Client: The site on this PLAT domain-containing protein from Pseudochryseolinea flava is mostly strand surface, with aromatic rings lying among acidic and basic side chains. How does a binder cover the greasy parts while satisfying the charges?

The target sequence is: MSLTLLLSCDDDNNAEPKIEAKPAVAEIQFEIDNSDAESLDPQEVTFYLRIERLSKEDFTFTEAFDTTFTVDVKHAPLKTLVVKKIAIADVNKETLNFCGGIQWTDHKGFSSCAYWNDTAKQNVCRLYTKW

The starting design, an 80-residue minibinder, is: MYIEFSVVVREPDGSLMVNYVTVPEELEPTPEEAKKVFASFFGVDPENINLKVSRRKVPVFDSFSSEELREKLIEFLKNR

Predicted structure:
Amino acid sequence: MSLTLLLSCDDDNNAEPKIEAKPAVAEIQFEIDNSDAESLDPQEVTFYLRIERLSKEDFTFTEAFDTTFTVDVKHAPLKTLVVKKIAIADVNKETLNFCGGIQWTDHKGFSSCAYWNDTAKQNVCRLYTKW
Amino acid sequence: MYIEFSVVVREPDGSLMVNYVTVPEELEPTPEEAKKVFASFFGVDPENINLKVSRRKVPVFDSFSSEELREKLIEFLKNR
């Protein structure tokens, strides 16, 4: 009896700490700044906003958010904020990548992507209608 | 319209790198062709590359490395 208990007890001292699942709710913001609208020529612009889940385990993507819309810069709001909250089951096993893009009718488009960062104050993609 | 490849590369150290590459759909790229070009560019075995294919109105222009990768793919597609 005593020898068996001693052998069992010794195993605890060699264990590495286990990494527990760390859930999160990621907040992603897309800020569209049309505050220069009065100085712009009339035109339509097309936005796309995208959030994808990326598995760190098998490096696959799944869609979390994907939208495309067109506005007339002269009649769109001066500021638009799109906020998405995305649940993450375990930040050790997955992250988010978010992208925003704008395509003008008379200019080459622009886009920007970033990874969600759980230590950042904000995770914001900013798009400007002034090019 | 564009065809977009969302590219995940598994590096030898196990880390993941994401790139986005768009090309005009008129070039008719296939995932197999794109994977070959990307594997050659990154110097990895194709099994370390995963792709997602999407159709987009707006191209992605978010880094210099993504632009070079796009140019390599377009060059391949035009010369095949």
């Amino acid at each position: 009896m005593s020898l068996t208990l001693l052998l069992s007890c010794d195993d605890d001292n060699n264990a590495e700490p286990k990494i527990e699942a760390k859930p999160a709710v990621a907040e992603i913001q897309f800020e569209i700044d049309n505050s220069d609208a009065e100085s712009l020529d009339p035109q339509e612009v097309t936005f796309y906003l995208r959030i994808e889940r990326l598995s760190k385990e098998d490096f696959t993507f799944t869609e979390a958010f994907d939208t495309t819309f067109t506005v007339d810069v002269k009649h769109a709001p001066l500021k638009t904020l799109v906020v998405k909250k995305i649940a993450i089951a375990d930040v050790n096993k997955e992250t988010l990548n978010f992208c925003g893009g704008i395509q003008w009718t008379d200019h080459k488009g622009f886009s920007s992507c970033a990874y969600w960062n759980d230590t950042a104050k904000q995770n914001v993609c900013r798009l400007y209608t002034k090019w | 319209m564009y065809i977009e490849f969302s590219v995940v590369v598994r590096e030898p150290d196990g880390s993941l790198m994401v790139n986005y590459v768009t090309v005009p759909e008129e070039l008719e790229p296939t995932p197999e062709e794109a994977k070959k070009v990307f594997a050659s560019f990154f110097g990895v075995d194709p099994e370390n590359i995963n792709l997602k294919v999407s159709r987009r109105k707006v191209p992605v222009f978010d880094s210099f490395s993504s632009e070079e990768l796009r140019e390599k793919l377009i060059e391949f597609l035009k010369n095949r």

Consultant: It begins with three strands against the site. The binder's Ser6, Val8, Arg10 and Leu16 cover a patch formed by the target's Leu54, Phe59 and Phe61. Its Glu4, Lys52 and Arg56 pair with the target's Arg50, Glu52 and Asp66, respectively. Every structure and change in binding I describe is computed, not measured.

Client: I'm tempted to drop the mutant with S6W and E47D. Would I miss a better binder?

Consultant: No, drop it; predicted binding declines. The binder's Ser6, in the first strand, rests against the target's Phe61, while its loop residue Glu47 only grazes Phe59. The mutant cannot be placed reliably. Tryptophan may be too bulky there, but the swaps aren't tested separately.

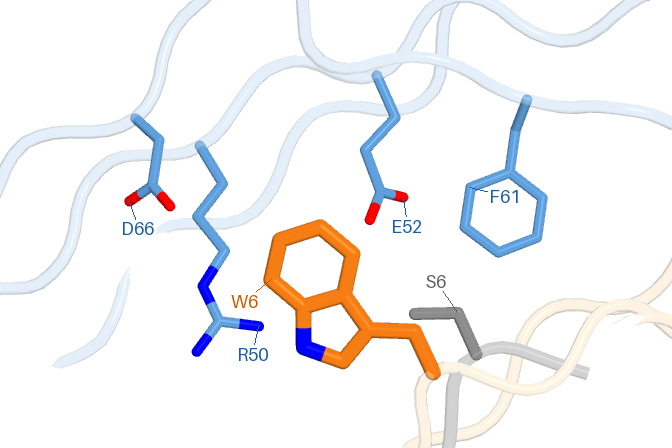
S6W near the target's Arg50, Glu52, Phe61 and Asp66, with the old side chain gray, the new one orange and target residues blue. Only one of the repeated predictions is pictured each time, with dashes for its possible hydrogen bonds; the description keeps to bonds found in a majority of the models.

Client: With E4H and S6N, would you call the result stronger or weaker?

Consultant: Weaker, by prediction, with no dependable binding arrangement. Histidine removes the first-strand negative charge that pairs with the target's Arg50, and asparagine puts a polar amide beside its Phe61 ring. Either could be costly.

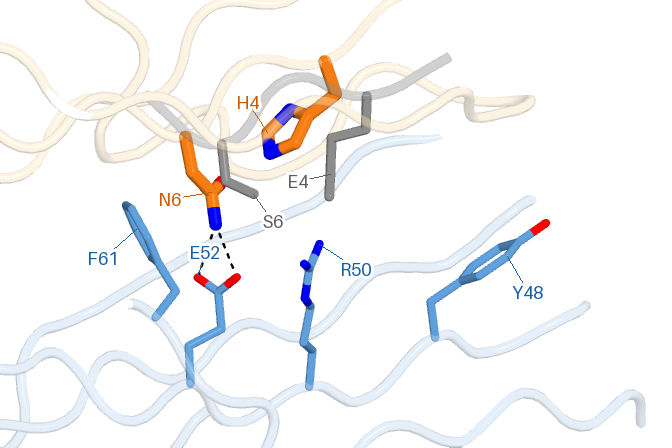
S6N and E4H with the target's Tyr48, Arg50, Glu52 and Phe61.

Client: Do L16I, Y20F, R56I and D62L together compromise binding?

Consultant: Yes, they are predicted to, and the placement becomes uncertain. The binder's Tyr20, in the second strand, hydrogen-bonds to the target's Glu52 and Asn97, and phenylalanine lacks that hydroxyl. R56I removes the charge paired with the target's Asp66, L16I reshapes a contact with its Leu54 and Phe59, and D62L alters a loop skimming its Ser111. I can't single one out.

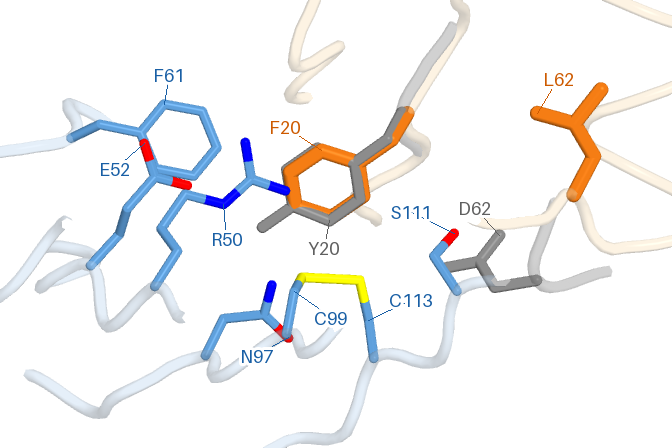
Y20F and D62L laid onto the earlier design's pose, near the target's Glu52, Asn97 and Ser111.

Client: Can you tell me whether combining E4K, R10K, Y20I and E47K damages the interface?

Consultant: Yes, predicted binding suffers, and no trustworthy complex emerges. E4K sets a positive charge opposite the target's Arg50, and Y20I removes the ring lying against its Arg50, Cys99 and Cys113. Both look unfavorable, though the other swaps, both beside the target's Phe59, may contribute.

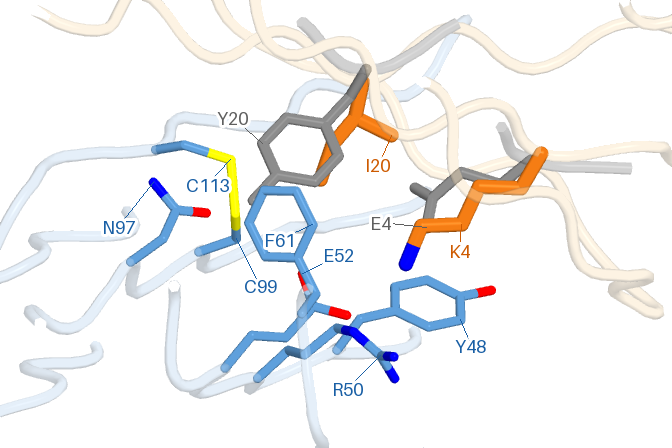
Y20I and E4K with the target's Arg50, Glu52, Asn97, Cys99 and Cys113.

Client: Would leaving out R56K cost me a better binder?

Consultant: No, it is expected to bind about the same. On the third strand, lysine keeps arginine's salt bridge to the target's Asp66 and its awkward closeness to the positive Arg50. The binder's Val60 gains contacts with the target's Gly101 and Ser111, to no evident benefit. The starting design stays.

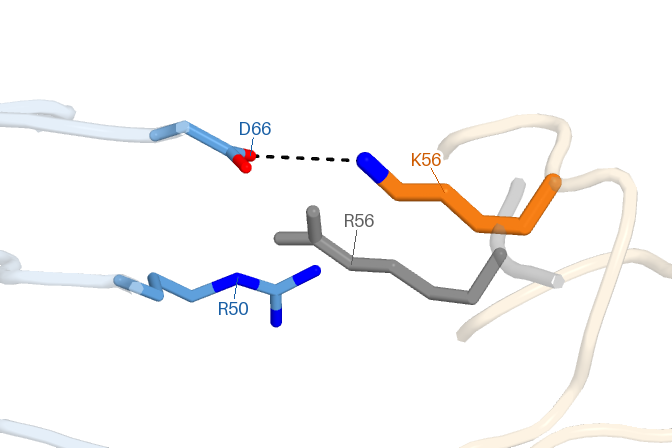
R56K with the target's Arg50 and Asp66.

Client: Is the binder stronger or weaker with F61A?

Consultant: Neither; the prediction is comparable. The binder's own Phe61 sits in the loop after the third strand, just brushing the target's Ser111. As alanine, it makes backbone hydrogen bonds to the target's Tyr48 and Ser111 and nestles against Gly109 and Phe110. These extra contacts bring no clear gain, so the swap isn't kept.

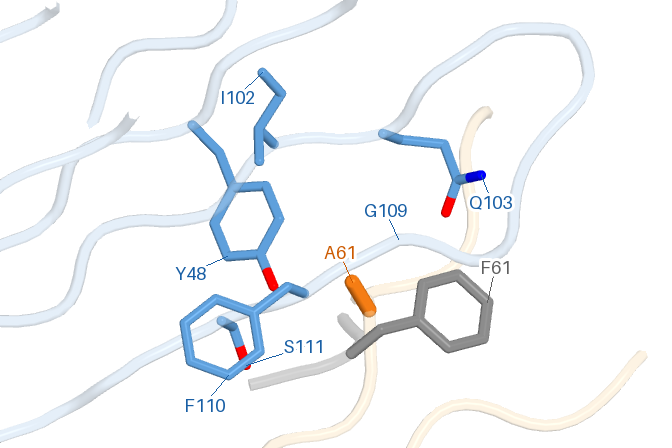
F61A, with the old binder laid onto the new pose, near the target's Tyr48, Gly109, Phe110 and Ser111.

Client: Does V9L compromise binding relative to the best design so far?

Consultant: Yes, the modelled binding is worse, without a reliable placement. The binder's Val9, in the first strand, has no lasting target contact, so contacts don't explain this. Perhaps leucine disturbs the fold supporting its neighbors.

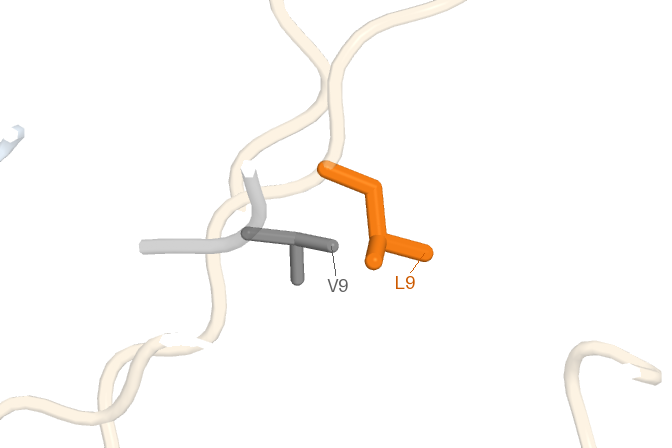
V9L, with no target residue close enough to draw.

Client: Would K57A damage the interface?

Consultant: No, predicted binding holds. Neither lysine nor alanine at this loop position steadily touches the target. The binder shifts, and its Val60 and Asp62 gain backbone hydrogen bonds to the target's Ser111, but that isn't enough to keep the swap.

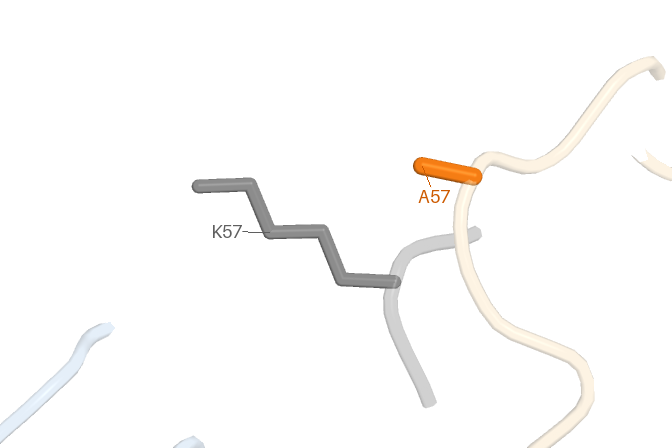
K57A, with no target residue near enough to show.

Client: If I skip D62I, am I missing a better binder?

Consultant: No, computed binding is about level. The binder's Asp62 only skims the target's Ser111, while isoleucine hydrogen-bonds to it through the backbone. The acidic side chain seems dispensable here. We still have the starting design.

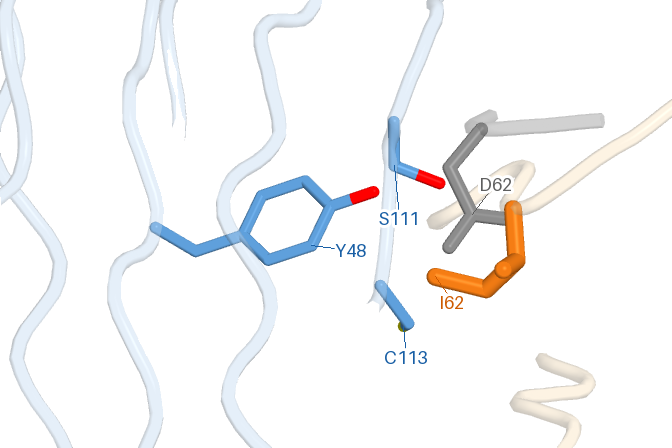
D62I, with the old binder laid onto the new pose, near the target's Tyr48, Ser111 and Cys113.

Client: Would S6T with F64P give a stronger or weaker binder?

Consultant: Stronger, as predicted, and it becomes the best design so far. The binder's Thr6 keeps serine's contact with the target's Phe61, adding a methyl group and a shape that suits strands. Loop position 64 has no steady contact before or after, though proline may stiffen the loop. The binder's Val18 now meets the target's Asn97 and its Asn50 meets Phe61, while its Tyr20 loses the hydrogen bond to Asn97. Either swap could be responsible.

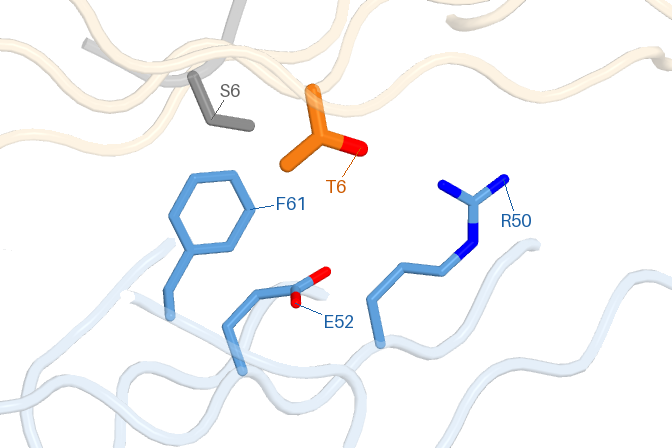
S6T with the target's Arg50, Glu52 and Phe61.

Client: Does adding N50Y compromise binding?

Consultant: Yes, it is predicted to. The binder's Asn50, on the third strand, hydrogen-bonds to the backbone of the target's Phe59 and lies against Phe59 and Phe61. With tyrosine, no convincing complex is found. I infer that a compact amide reaches that backbone where a large ring cannot.

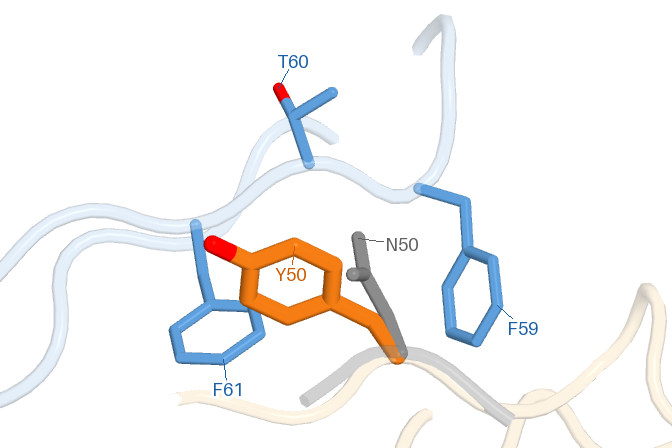
N50Y laid onto the earlier design's pose, beside the target's Phe59, Thr60 and Phe61.

Client: Could you say whether T22I harms the interface?

Consultant: Yes, modelled binding suffers, and the binder's position becomes doubtful. Its Thr22, in the second strand, makes no persistent target contact, so the contacts offer no explanation.

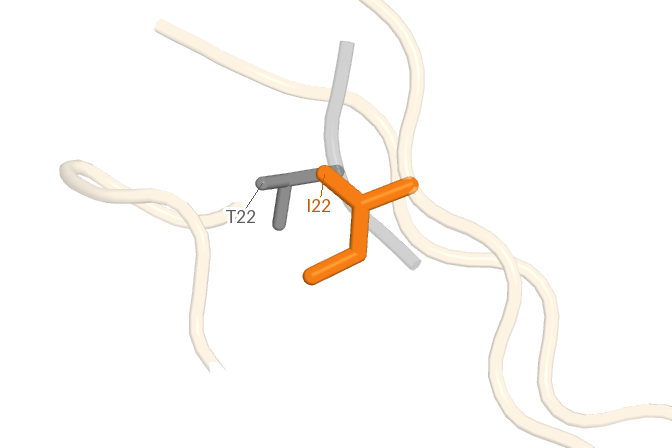
T22I, with no target residue within drawing range.

Client: I'm tempted to drop R56K paired with V58I. Would I lose a better binder?

Consultant: Yes, keep it; predicted binding improves, and both swaps carry forward. The binder's Lys56 retains the bridge to the target's Asp66, still near Arg50. In the adjoining loop, Val58 touches the target's Thr46, whereas the larger isoleucine rests on Thr68. The binder's Lys52 loses a salt bridge to the target's Glu63. Since R56K alone is neutral, isoleucine may matter more, but that comparison uses the starting design.

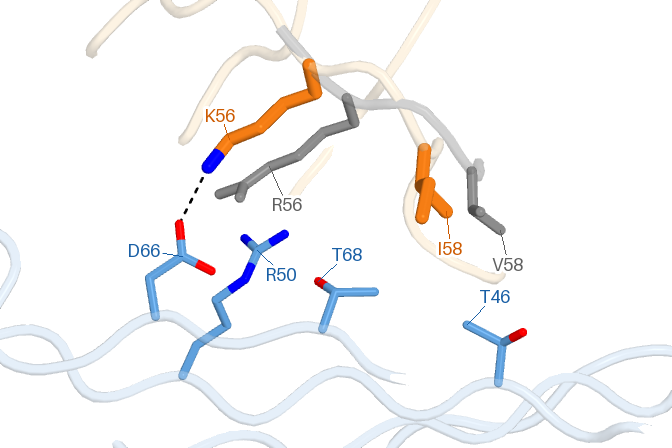
R56K and V58I with the target's Thr46, Arg50, Asp66 and Thr68.

Client: With R10K alone, is the result stronger or weaker?

Consultant: Weaker, by prediction. Both side chains lie against the target's Phe59 from the first strand, so no lost contact accounts for it. Arginine's flat, charged end may suit an aromatic face better than lysine's amine does.

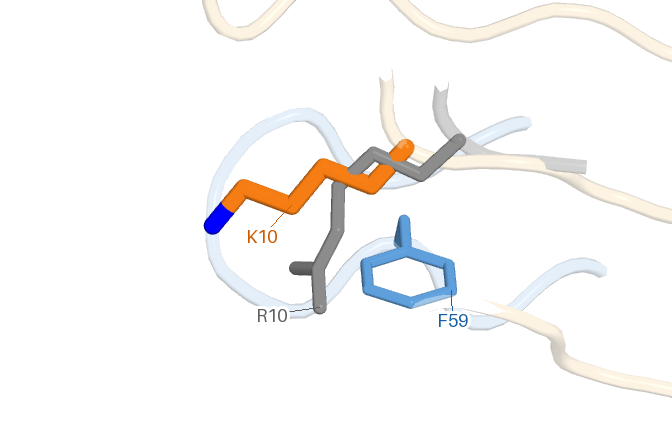
R10K beside the target's Phe59.

Client: Does V18I compromise binding against the best design so far?

Consultant: Yes, the predicted loss is large. The binder's Val18, in the second strand, fits against the target's Leu54 and Asn97, and with isoleucine there is no credible placement. This spot may lack room for even one more carbon.

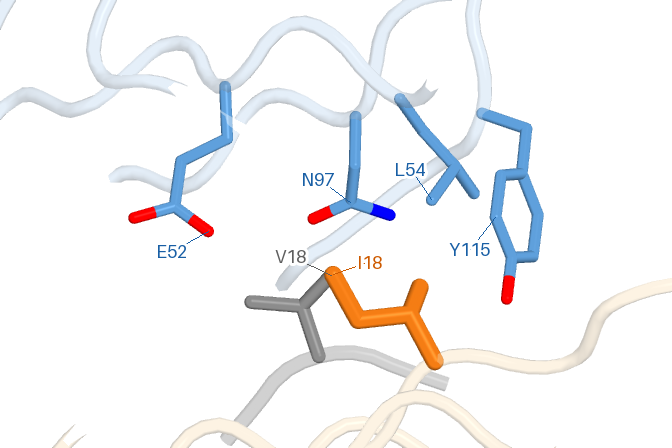
V18I with the target's Glu52, Leu54, Asn97 and Tyr115.

Client: Would N48Y together with F61I damage the interface?

Consultant: Yes, computed binding suffers badly, and the arrangement is unresolved. Both are loop positions: the binder's Asn48 grazes the target's Phe59, and the binder's Phe61 now leans on the target's Gln103. Added bulk at one or changed shape at the other could be responsible. Alanine is tolerated at 61 in the starting design, so I wouldn't call that ring essential.

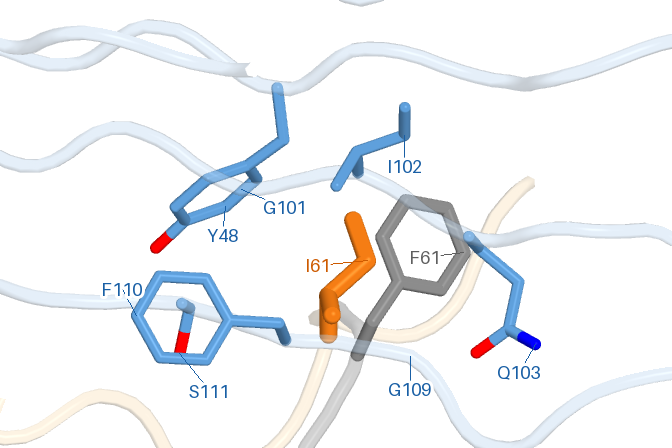
F61I with the target's Tyr48, Gln103, Phe110 and Ser111.

Client: Would dropping S54K mean missing a better binder?

Consultant: Yes, keep it; it is predicted to bind better and becomes the best design so far. The binder's Ser54, on the third strand, has no steady contact, but lysine forms salt bridges with the target's Glu63 and Asp66. The binder's Phe61 also gains a backbone hydrogen bond to the target's Gln103. This swap stands alone, and a long, positive side chain reaching those acids is the likely reason.

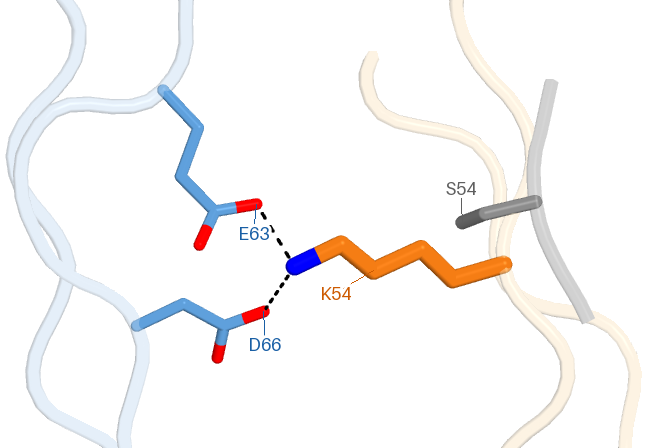
S54K with the target's Glu63 and Asp66.

Client: Stronger or weaker with L16I, M17F, F61I and S63R?

Consultant: Much weaker, by prediction. The binder's Leu16 covers the target's Leu54 and Phe59 and makes a backbone hydrogen bond to Tyr115; isoleucine keeps only Phe59. The binder's Ile61 loses the hold on the target's Gln103, and its Phe17 and Arg63 make only glancing contacts. New hydrogen bonds from the binder's Val18, Tyr20 and Asp62 don't compensate. L16I and F61I each appear in another weaker mutant, but neither is isolated.

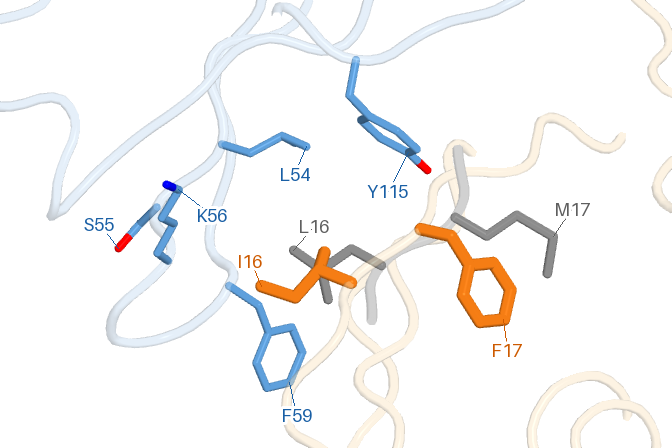
L16I and M17F with the target's Leu54, Phe59 and Tyr115.

Client: Do M17L, S63T, S66G and F76Y compromise binding?

Consultant: No, they are a predicted improvement, and all carry forward. In the binder's loop, Ser63 only brushes the target's Ser111, whereas threonine settles against the Tyr48 ring. Leu17, like methionine, just skims the target's Tyr115, and positions 66 and 76, in the second helix, have no steady contact either way. The binder's Asp62 trades a hydrogen bond with the target's Tyr48 for a backbone one with Ser111. Its Phe61 loses the bond to Gln103, and its Lys54 now lies near the target's positive Arg50. Threonine is a plausible contributor, but the gain belongs to the group.

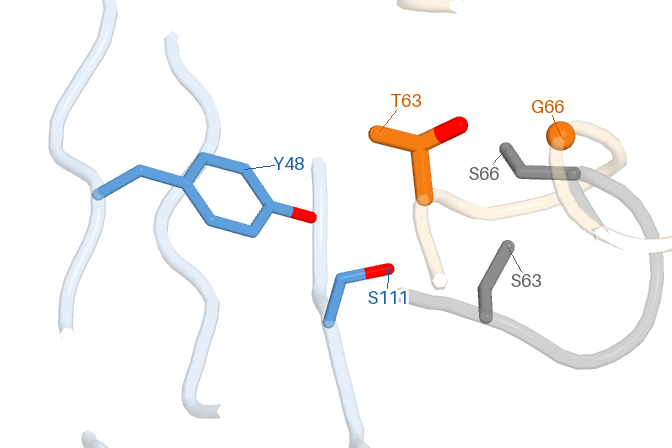
S63T and S66G with the target's Tyr48 and Ser111.

Client: Which design comes out best overall?

Consultant: That one, carrying S6T, M17L, S54K, R56K, V58I, S63T, F64P, S66G and F76Y. It is predicted to bind far better than the start, with a confidently modelled interface.

Its sequence is: MYIEFTVVVREPDGSLLVNYVTVPEELEPTPEEAKKVFASFFGVDPENINLKVKRKKIPVFDTPSGEELREKLIEYLKNR

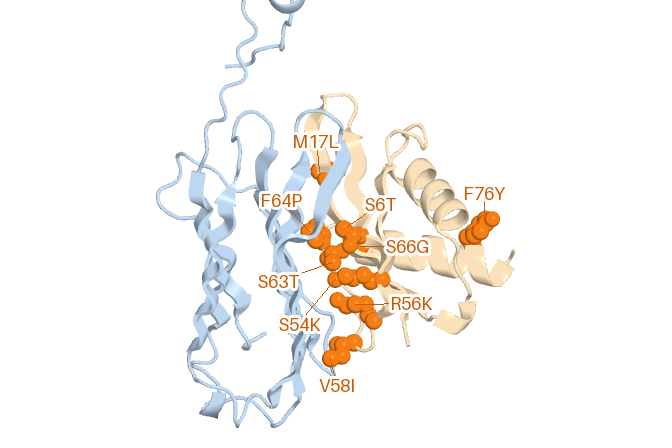
The whole final complex, with the target pale blue, the binder pale orange and side chains that differ from the start as orange spheres.

Client: So what does this target want from a binder?

Consultant: The predictions favor closely fitted cover for the target's Leu54, Phe59 and Phe61, supplied by the binder's Thr6, Val8, Arg10, Leu16 and Val18, with its Asn50 bonding to the target's backbone. Single swaps support arginine at 10, valine at 18 and asparagine at 50.

For the charged region, they favor lysine at binder position 54, facing the target's Glu63 and Asp66. The best design also keeps a positive residue at 56, Glu4 opposite the target's Arg50, and Tyr20 bonded to its Glu52, though their removal is tested only alongside other swaps. In the loop, the binder's Ile58 meets the target's Thr68, and its Val60 and Thr63 meet Tyr48.

The predictions argue against extra bulk at 18 or 50, lysine at 10 and, less certainly, a large residue at 6 or a positive one at 4. They also disfavor V9L and T22I, although neither position steadily touches the target, and extra loop backbone bonds alone bring no clear predicted gain.